Designing a minibinder against PTS glucose transporter subunit IIA

The surface this binder covers is a patch of strands bordered by loops and short helices, with hydrophobic side chains and histidines among several acidic residues. It belongs to subunit IIA of the PTS glucose transporter from Actinomycetes. The binder is a helical protein of 91 residues.

Target sequence: MTVRVTAPLAGRVAPLSTVPDSVFAEQMLGSGVAIEPAAGRLDVVAPIPGSIAKLHPHAFVVVGDDGAGVLVHLGIDTVELGGTAFEVHAAEGDAVAAGDTVVTMDADVVRERGLPAVCPVVLMESEPDGTAEHAAGEVRPGDPLFTWDG

Starting binder: SSKSLLDRILKNGNGKDLYEQMKATRKQYLDLLSILIAFQRIQEEAIKNAKDEKDKEKYKKRYEIALKRIEMLEEMIKEVADLMKEFEKSQ

Predicted complex (target, then binder):
Amino acid sequence: MTVRVTAPLAGRVAPLSTVPDSVFAEQMLGSGVAIEPAAGRLDVVAPIPGSIAKLHPHAFVVVGDDGAGVLVHLGIDTVELGGTAFEVHAAEGDAVAAGDTVVTMDADVVRERGLPAVCPVVLMESEPDGTAEHAAGEVRPGDPLFTWDG
Amino acid sequence: SSKSLLDRILKNGNGKDLYEQMKATRKQYLDLLSILIAFQRIQEEAIKNAKDEKDKEKYKKRYEIALKRIEMLEEMIKEVADLMKEFEKSQ
């Protein structure tokens, strides 16, 4: 009923509207929040329990039992890095618990390459402004991030 | 949609840097499109396997949301491609 999304990485929560990419800023892929990542190498974990529906070094989707999809996108334009800055620890089709490591991100490398490191986390089925209970400030993996009443 | 691309264009101001940013943006949007298509297929499968009409209607609604987003992103990809073609003509 209510989907509870947890923080997939350590950092500071920001509104999607601040993401420097109109697809995310205008909620074209759904509602949620962004996380400006902490420095250094970060474990990026599953934000909900489910299965990995799509997996790239820089982005993945976990789909829960009720079909809710959470997209975690690591940085902006980071597909251009060809996997540089990321280490993949899972595969498409894998069952995951919330908190299981999916990718390691080196946020310092993303920033050194001149790309925004901010990470949108969106509930793909949600309409614009369709998520609630948005976390604020600093989060760690597993902290409550937002909810969606699907 | 065009806000983020326009911001990058104005910030760089360099024709060569601008074209490279257009290429990067197009590649990102194509990648996001592939994610949306995969998600739409998941909803399509959920419709087929729905246990009752309530679940089926839920999944159909999610499928339609994905379809609309795919169409919007396809249009944005075309806009970037058109800008790249105009830039190429000006070189």

All structures and outcomes here are computed from models of the interface, and none is measured. Each mutant carries one or more substitutions in the binder and is compared with the baseline, the best design up to that point.

1. Ser4 to Gly removes a small side chain from the binder's first helix, where it has no steady contact with the target. The calculation sees no real difference. Glycine makes no contact either, and the starting design remains the baseline.

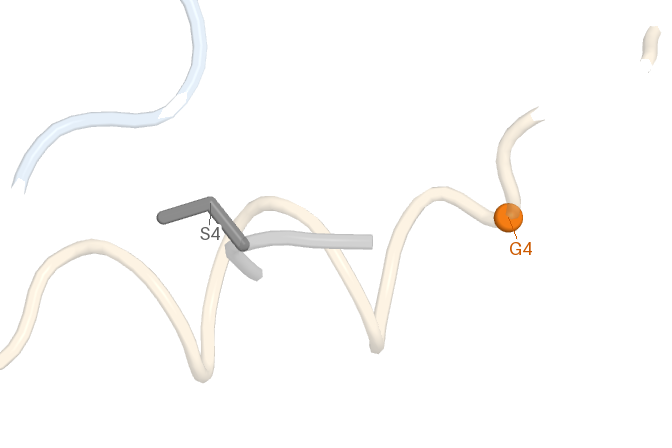
Ser4 to Gly, with the old binder laid onto the new pose and no target residue near enough to draw; close-ups show old side chains in gray, new ones in orange and target residues in blue. Throughout, dashed lines are the polar contacts of just the one model drawn; some don't hold up in repeat predictions, and the text doesn't count them.

2. Ser1 to Tyr changes the binder's first residue, which also lacks a lasting contact. Predicted affinity is about the same, and the substitution is dropped. The aromatic ring finds no partner, and a large side chain can add little without one.

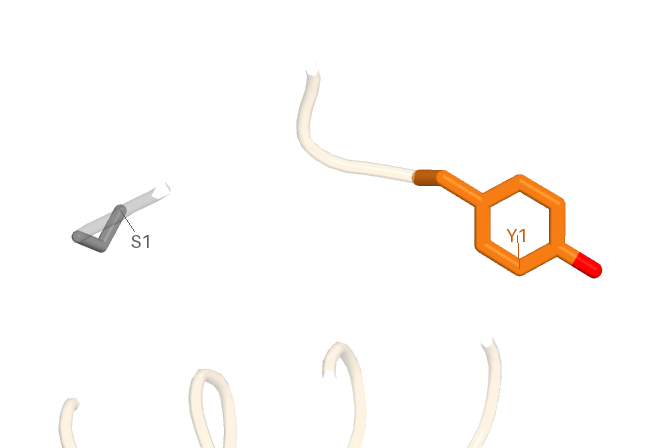
Ser1 to Tyr, with the old binder laid onto the new pose and no target residue close enough to show.

3. Ser34 to Lys falls in the second helix, where serine grazes the target's Lys54 and His56. The mutant scores level with the baseline and is not kept. The lysine makes no steady contact, perhaps because these neighbours offer no negative charge.

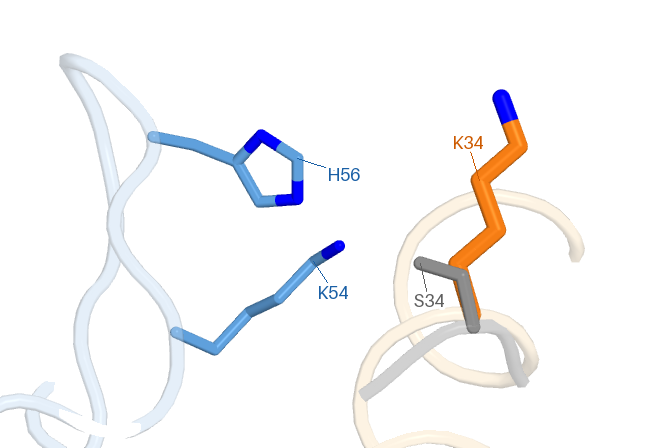
Ser34 to Lys, beside target Lys54 and His56.

4. This mutant combines Leu32 to Tyr, Ile35 to Leu, Leu36 to Ile and Met76 to Ala. On the target, Leu32 touches Phe24 and Leu29; Ile35 touches Lys54, His56, Leu71 and Met124; Leu36 touches Leu29; and Met76, in the third helix, touches Met28. The modelled interface neither improves nor deteriorates, so the baseline stays. Tyr32 keeps the old partners and adds target Val23, His73 and a hydrogen bond to Asp21. Leu35 meets target Lys54, Ala59, Val61 and Leu71, Ile36 shifts to Met124, and Ala76 loses contact. The hydrophobic patch seems to accept more than one arrangement.

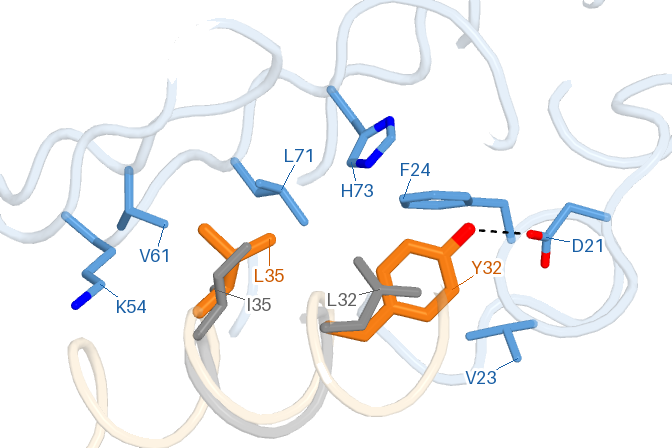
Ile35 to Leu and Leu32 to Tyr, with target Asp21, Val23, Phe24, Lys54, Val61, Leu71 and His73.

5. Ser2 to His, Ser4 to Leu, Thr25 to His and Phe39 to His come together. The serines have no steady partners, Thr25 brushes target Asp77, and Phe39 lies against target Gly69, Met124 and Glu125. No change in affinity is expected, and none is retained. His25 hydrogen-bonds to target Asp77 and His39 to Glu125, while His2 and Leu4 stay unengaged. Binder Arg62 loses its salt bridge to Glu125, so gains and losses may cancel.

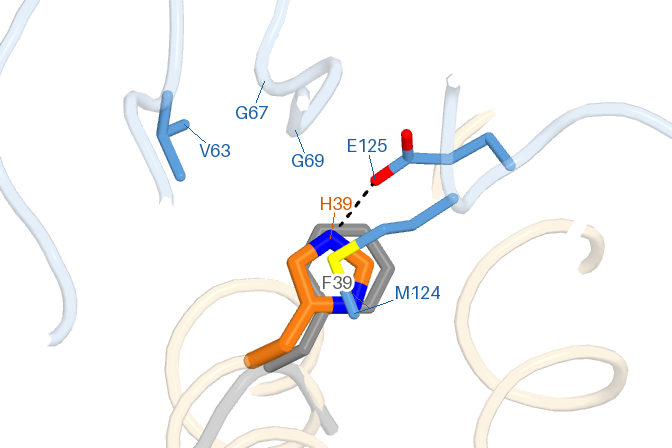
Phe39 to His, near target Gly69, Met124 and Glu125.

6. Phe39 to Lys replaces the same ring, over target Gly69, Met124 and Glu125, with a flexible cation. The calculation has no preference, and phenylalanine stays. Lys39 rests on target Val63 and Met124, bonds to the Gly67 backbone and forms a salt bridge with Glu125. Binder Gln43 and Arg62 lose their respective bonds to those last two residues, suggesting that lysine merely takes over partners already served.

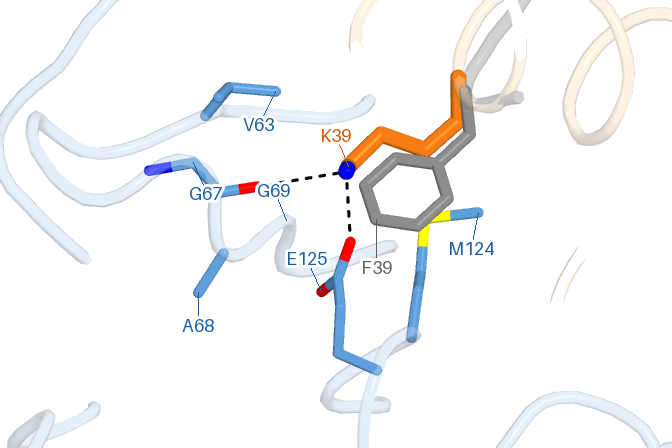
Phe39 to Lys, with target Val63, Gly67, Met124 and Glu125.

7. The substitutions are Gln28 to Glu, Tyr29 to Arg, Ile42 to Thr and Tyr59 to Ile. Gln28 hydrogen-bonds to target Asp21 and the Asp77 backbone. Tyr29 covers target Val23, Ile42 covers Val63, and Tyr59 just reaches Asp66. Predicted binding is essentially unchanged, leaving the baseline in place. Glu28 bonds to target His73 instead, and Arg29 pairs with Asp21 while still touching Val23. Thr42 holds on to target Val63, and Ile59 has no partner. This looks like an even exchange of polar contacts.

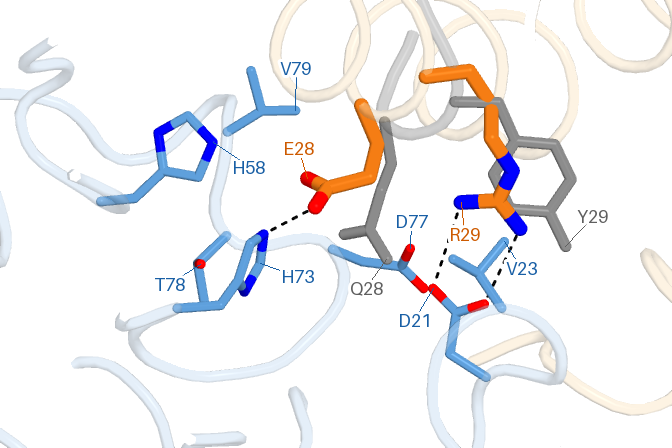
Gln28 to Glu and Tyr29 to Arg, with target Asp21, Val23, His73 and Asp77.

8. Arg62 to Lys keeps a positive charge in the third helix. The arginine forms a salt bridge with target Glu125, touches Trp148 and hydrogen-bonds to the Asp66 backbone. The substitution is predicted to strengthen binding, and this mutant becomes the baseline. Lys62 preserves the salt bridge and lies against target Gly67. Binder Ala38 now meets target Ala53, and binder Ile65 meets Glu125. The slimmer side chain may let both helices settle closer.

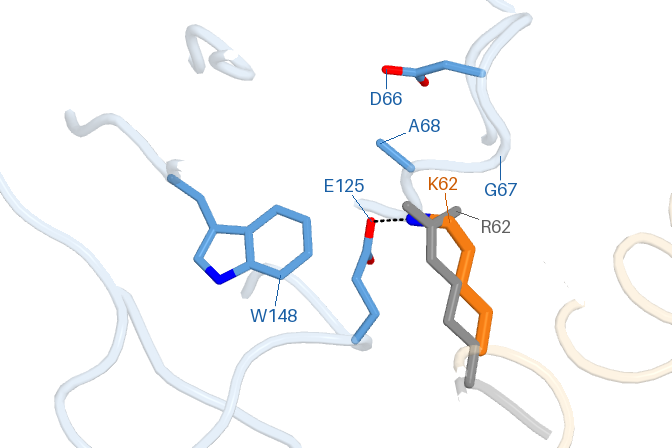
Arg62 to Lys, with target Asp66, Gly67, Glu125 and Trp148.

9. Arg8 to Ser, Ser34 to Gly, Leu36 to Ala and Gln43 to Phe are made together. In the new baseline, Arg8 pairs with target Asp21, Ser34 contacts Lys54 and bonds to His56, Leu36 touches Leu29 and Met124, and Gln43 bonds to the Gly67 backbone. The mutant scores below the baseline and is discarded. Ser8 bonds to the backbone of target Ser22, Gly34 and Ala36 lose contact, and Phe43 leans on target Glu125. Lost hydrophobic contact, a helix loosened by glycine or a poorly placed ring could each contribute, but none is isolated.

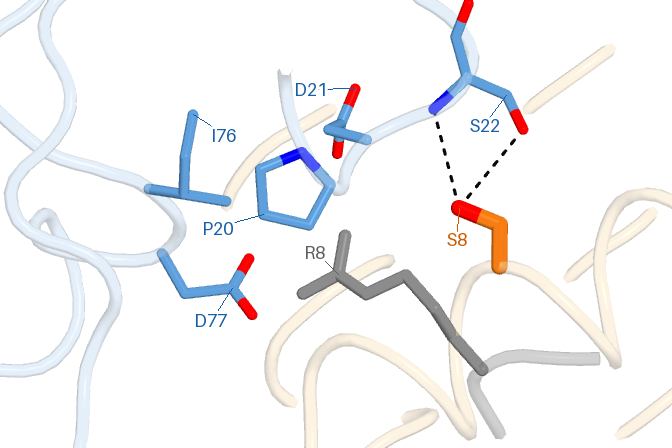
Arg8 to Ser, near target Pro20, Asp21, Ser22 and Asp77.

10. Arg8 to Met, on its own, removes the charge that pairs with target Asp21. Affinity is expected to hold steady, and arginine is retained. Methionine rests against target Ser22. The salt bridge appears dispensable, as exposed ion pairs competing with water often are.

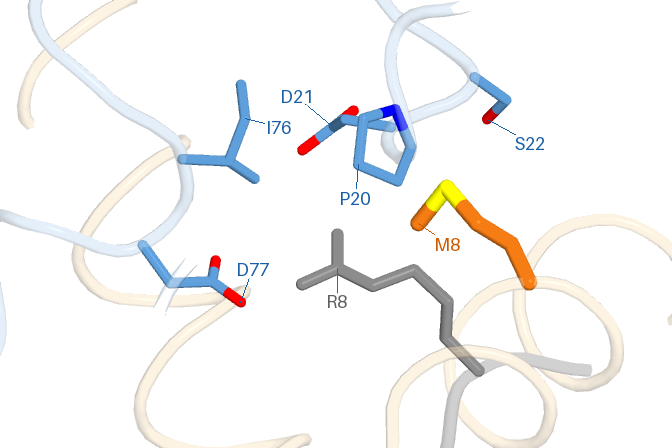
Arg8 to Met, beside target Asp21 and Ser22.

11. Here the changes are Gln28 to Ser, Ile42 to Ala, Met76 to His and Met84 to Val. Gln28 bonds to target Asp21 and the Asp77 backbone and touches His73. Ile42 contacts target Ala53 and Val63, Met76 contacts Val23 and Met28, and Met84 has no steady partner. The modelled interface improves, and all four pass into the baseline. Ser28 only skims target Asp77 and Val79, Ala42 keeps Val63, His76 keeps Met28, and Val84 remains unengaged. Elsewhere, binder Thr25 gains a hydrogen bond to target Asp77, Leu32 reaches target Leu71, and Ile35 reaches target Phe60. Smaller neighbours may let the second helix seat better, though no single substitution can be credited.

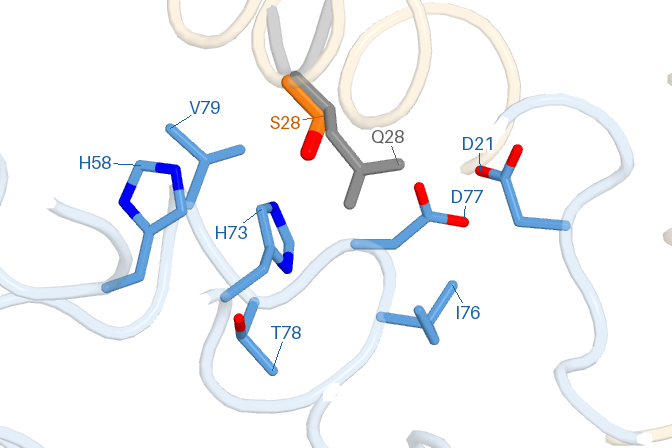
Gln28 to Ser, with target Asp21, His73, Asp77 and Val79.

12. Arg8 to Gln alters a residue that now forms salt bridges with target Asp21 and Asp77 and bonds to the Pro20 backbone. The mutant scores about the same and is not adopted. Gln8 hydrogen-bonds to target Asp21 and Ser22, and binder Asn12 picks up target Pro20 and Pro116. Again, this edge seems not to need a charge.

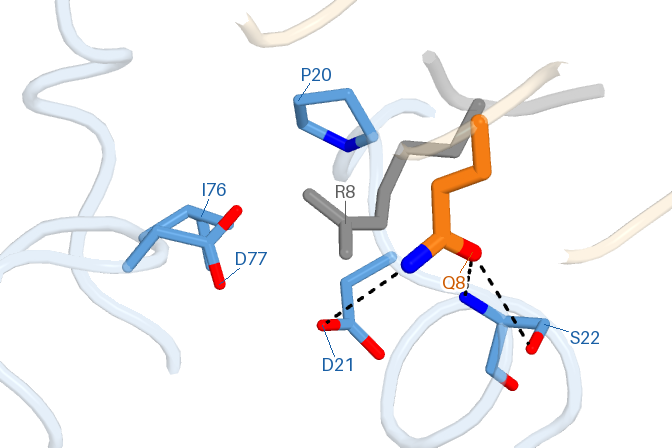
Arg8 to Gln, with target Pro20, Asp21, Ser22 and Asp77.

13. Ala24 to Asn, Leu32 to Met, Ile35 to Trp and Gln43 to Phe all lie in the second helix. Ala24 skims target Asp77, Val79 and Glu80, and Leu32 contacts Phe24, Leu29, Leu71 and His73. Ile35 nestles among target Lys54, His56, Ala59, Phe60, Val61, Leu71 and Met124, while Gln43 bonds to the Gly67 backbone. The combination is expected to reduce affinity sharply and is rejected. Asn24 remains marginal, Met32 trades target Leu71 for Val23, Trp35 loses Met124, and Phe43 touches Gly67 without a hydrogen bond. Binder Thr25 and Tyr29 lose their bonds to target Asp77 and Asp21. Tryptophan may be too bulky for its site, but Phe43 also appears in mutant 9, so the cause is unresolved.

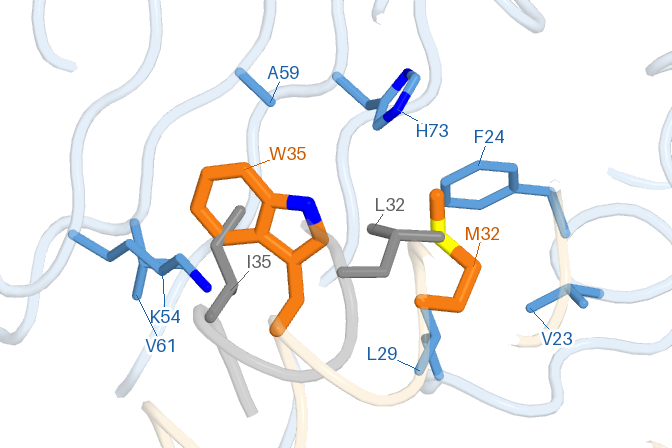
Ile35 to Trp and Leu32 to Met, with target Val23, Phe24, Leu29, Lys54, Ala59, Val61 and His73.

14. Phe39 to Tyr adds a hydroxyl to the ring lying on target Gly69, Met124 and Glu125. It is neither favored nor disfavored by the calculation, so the baseline stands. Tyrosine hydrogen-bonds to target Glu125 and keeps the other contacts. The bond may only repay the cost of displacing water.

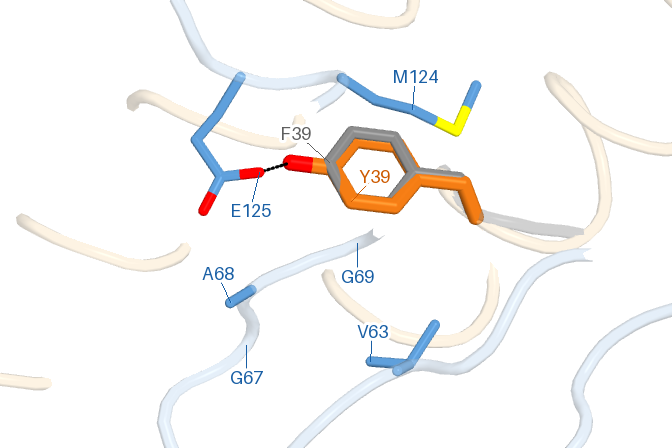
Phe39 to Tyr, with target Gly69, Met124 and Glu125.

15. Ile35 to Asn puts a polar group where isoleucine reaches across the target's strands, including Val61 and Leu71. Predicted affinity hardly moves, and isoleucine is kept. Asn35 touches fewer residues but retains those two and hydrogen-bonds to target His56. That bond may offset the lost hydrophobic contact.

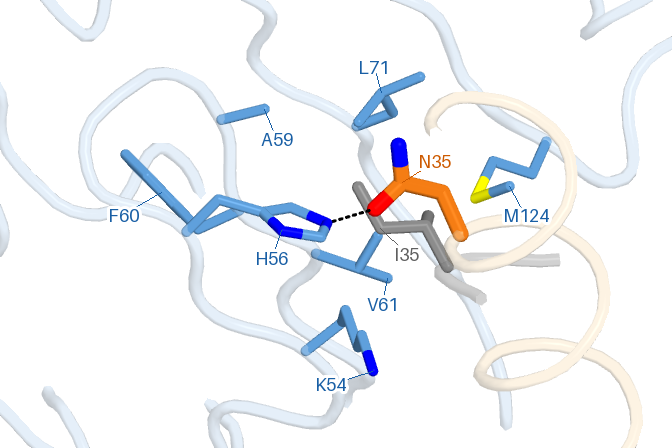
Ile35 to Asn, among target His56, Val61, Leu71 and Met124.

16. Met72 to Lys changes a third-helix residue that only brushes target Met28. The modelled interface is about as good as before, and the baseline is unchanged. Lysine lies more fully against that methionine, probably through its hydrocarbon stem, but the contact seems to count for little.

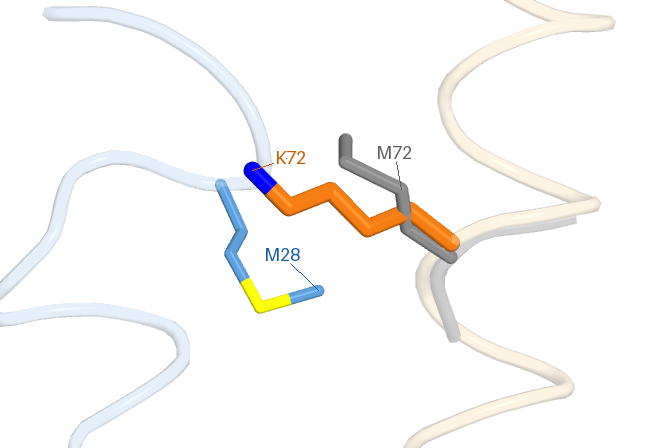
Met72 to Lys, next to target Met28.

17. This mutant carries Arg8 to Asp, Tyr29 to Met, Asp31 to Ala and Met72 to Ala. On the target, Arg8 engages Pro20, Asp21 and Asp77; Tyr29 bonds to Asp21 and covers Val23; Asp31 touches His56 and His58; and Met72 grazes Met28. It scores on a par with the baseline and is not kept. Asp8 loses contact, Met29 retains target Val23, Ala31 retains His56, and Ala72 still grazes Met28. Binder Gln21 and Ser28 gain bonds to target Asp77 as Thr25 loses its own, suggesting that polar partners along this edge are interchangeable.

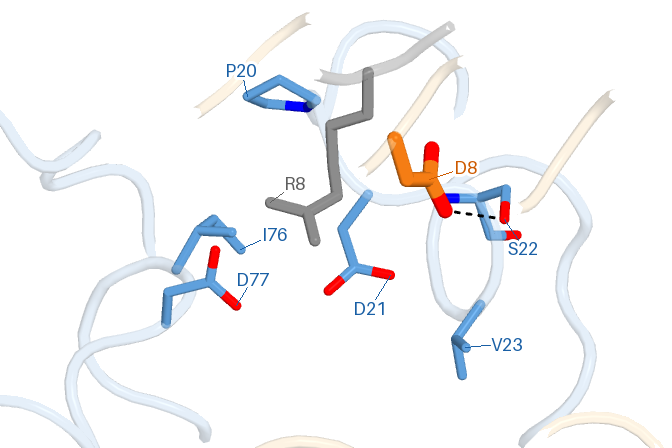
Arg8 to Asp, near target Pro20, Asp21 and Asp77.

The best design is mutant 11, which scores above the start and has a confidently predicted interface. It carries Gln28 to Ser, Ile42 to Ala, Arg62 to Lys, Met76 to His and Met84 to Val.

Final binder: SSKSLLDRILKNGNGKDLYEQMKATRKSYLDLLSILIAFQRAQEEAIKNAKDEKDKEKYKKKYEIALKRIEMLEEHIKEVADLVKEFEKSQ

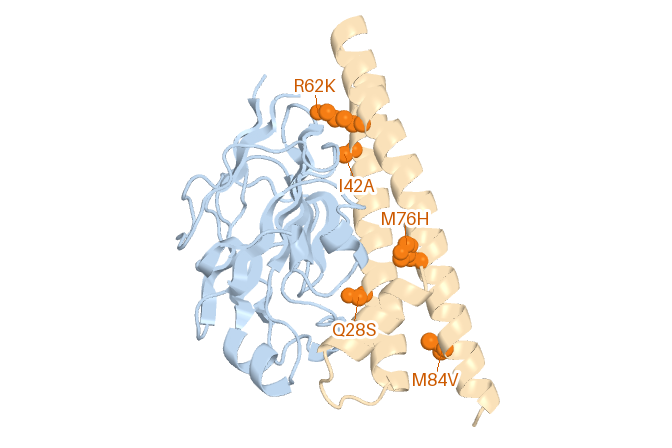
The final complex, with the target pale blue, the binder pale orange and side chains that differ from the start as orange spheres.

The predictions favor a second helix that lays moderately sized hydrophobic side chains at binder positions 32, 35 and 36 over the target's Phe24, Leu29, Val61, Leu71 and Met124, although Tyr32 and Asn35 are tolerated. Binder position 39 covers target Met124 and accepts Phe, Tyr, His or Lys. In the third helix, lysine is favored over arginine at position 62, facing target Glu125, the only gain traced to a single substitution. Binder Arg69, never varied, bonds to the backbone of target Met28, Leu29, Met124 and Ser126. Small residues at binder positions 28 and 42 are favored as part of a set with His76 and Val84.

The calculations suggest little reward for changing the binder's N-terminus or adding polar bonds at the edge, and position 8 needs no positive charge. They advise against combinations that bring tryptophan to position 35 or phenylalanine to 43, or that strip positions 34 and 36 down to glycine and alanine, though each of these is disfavored only in company with other substitutions.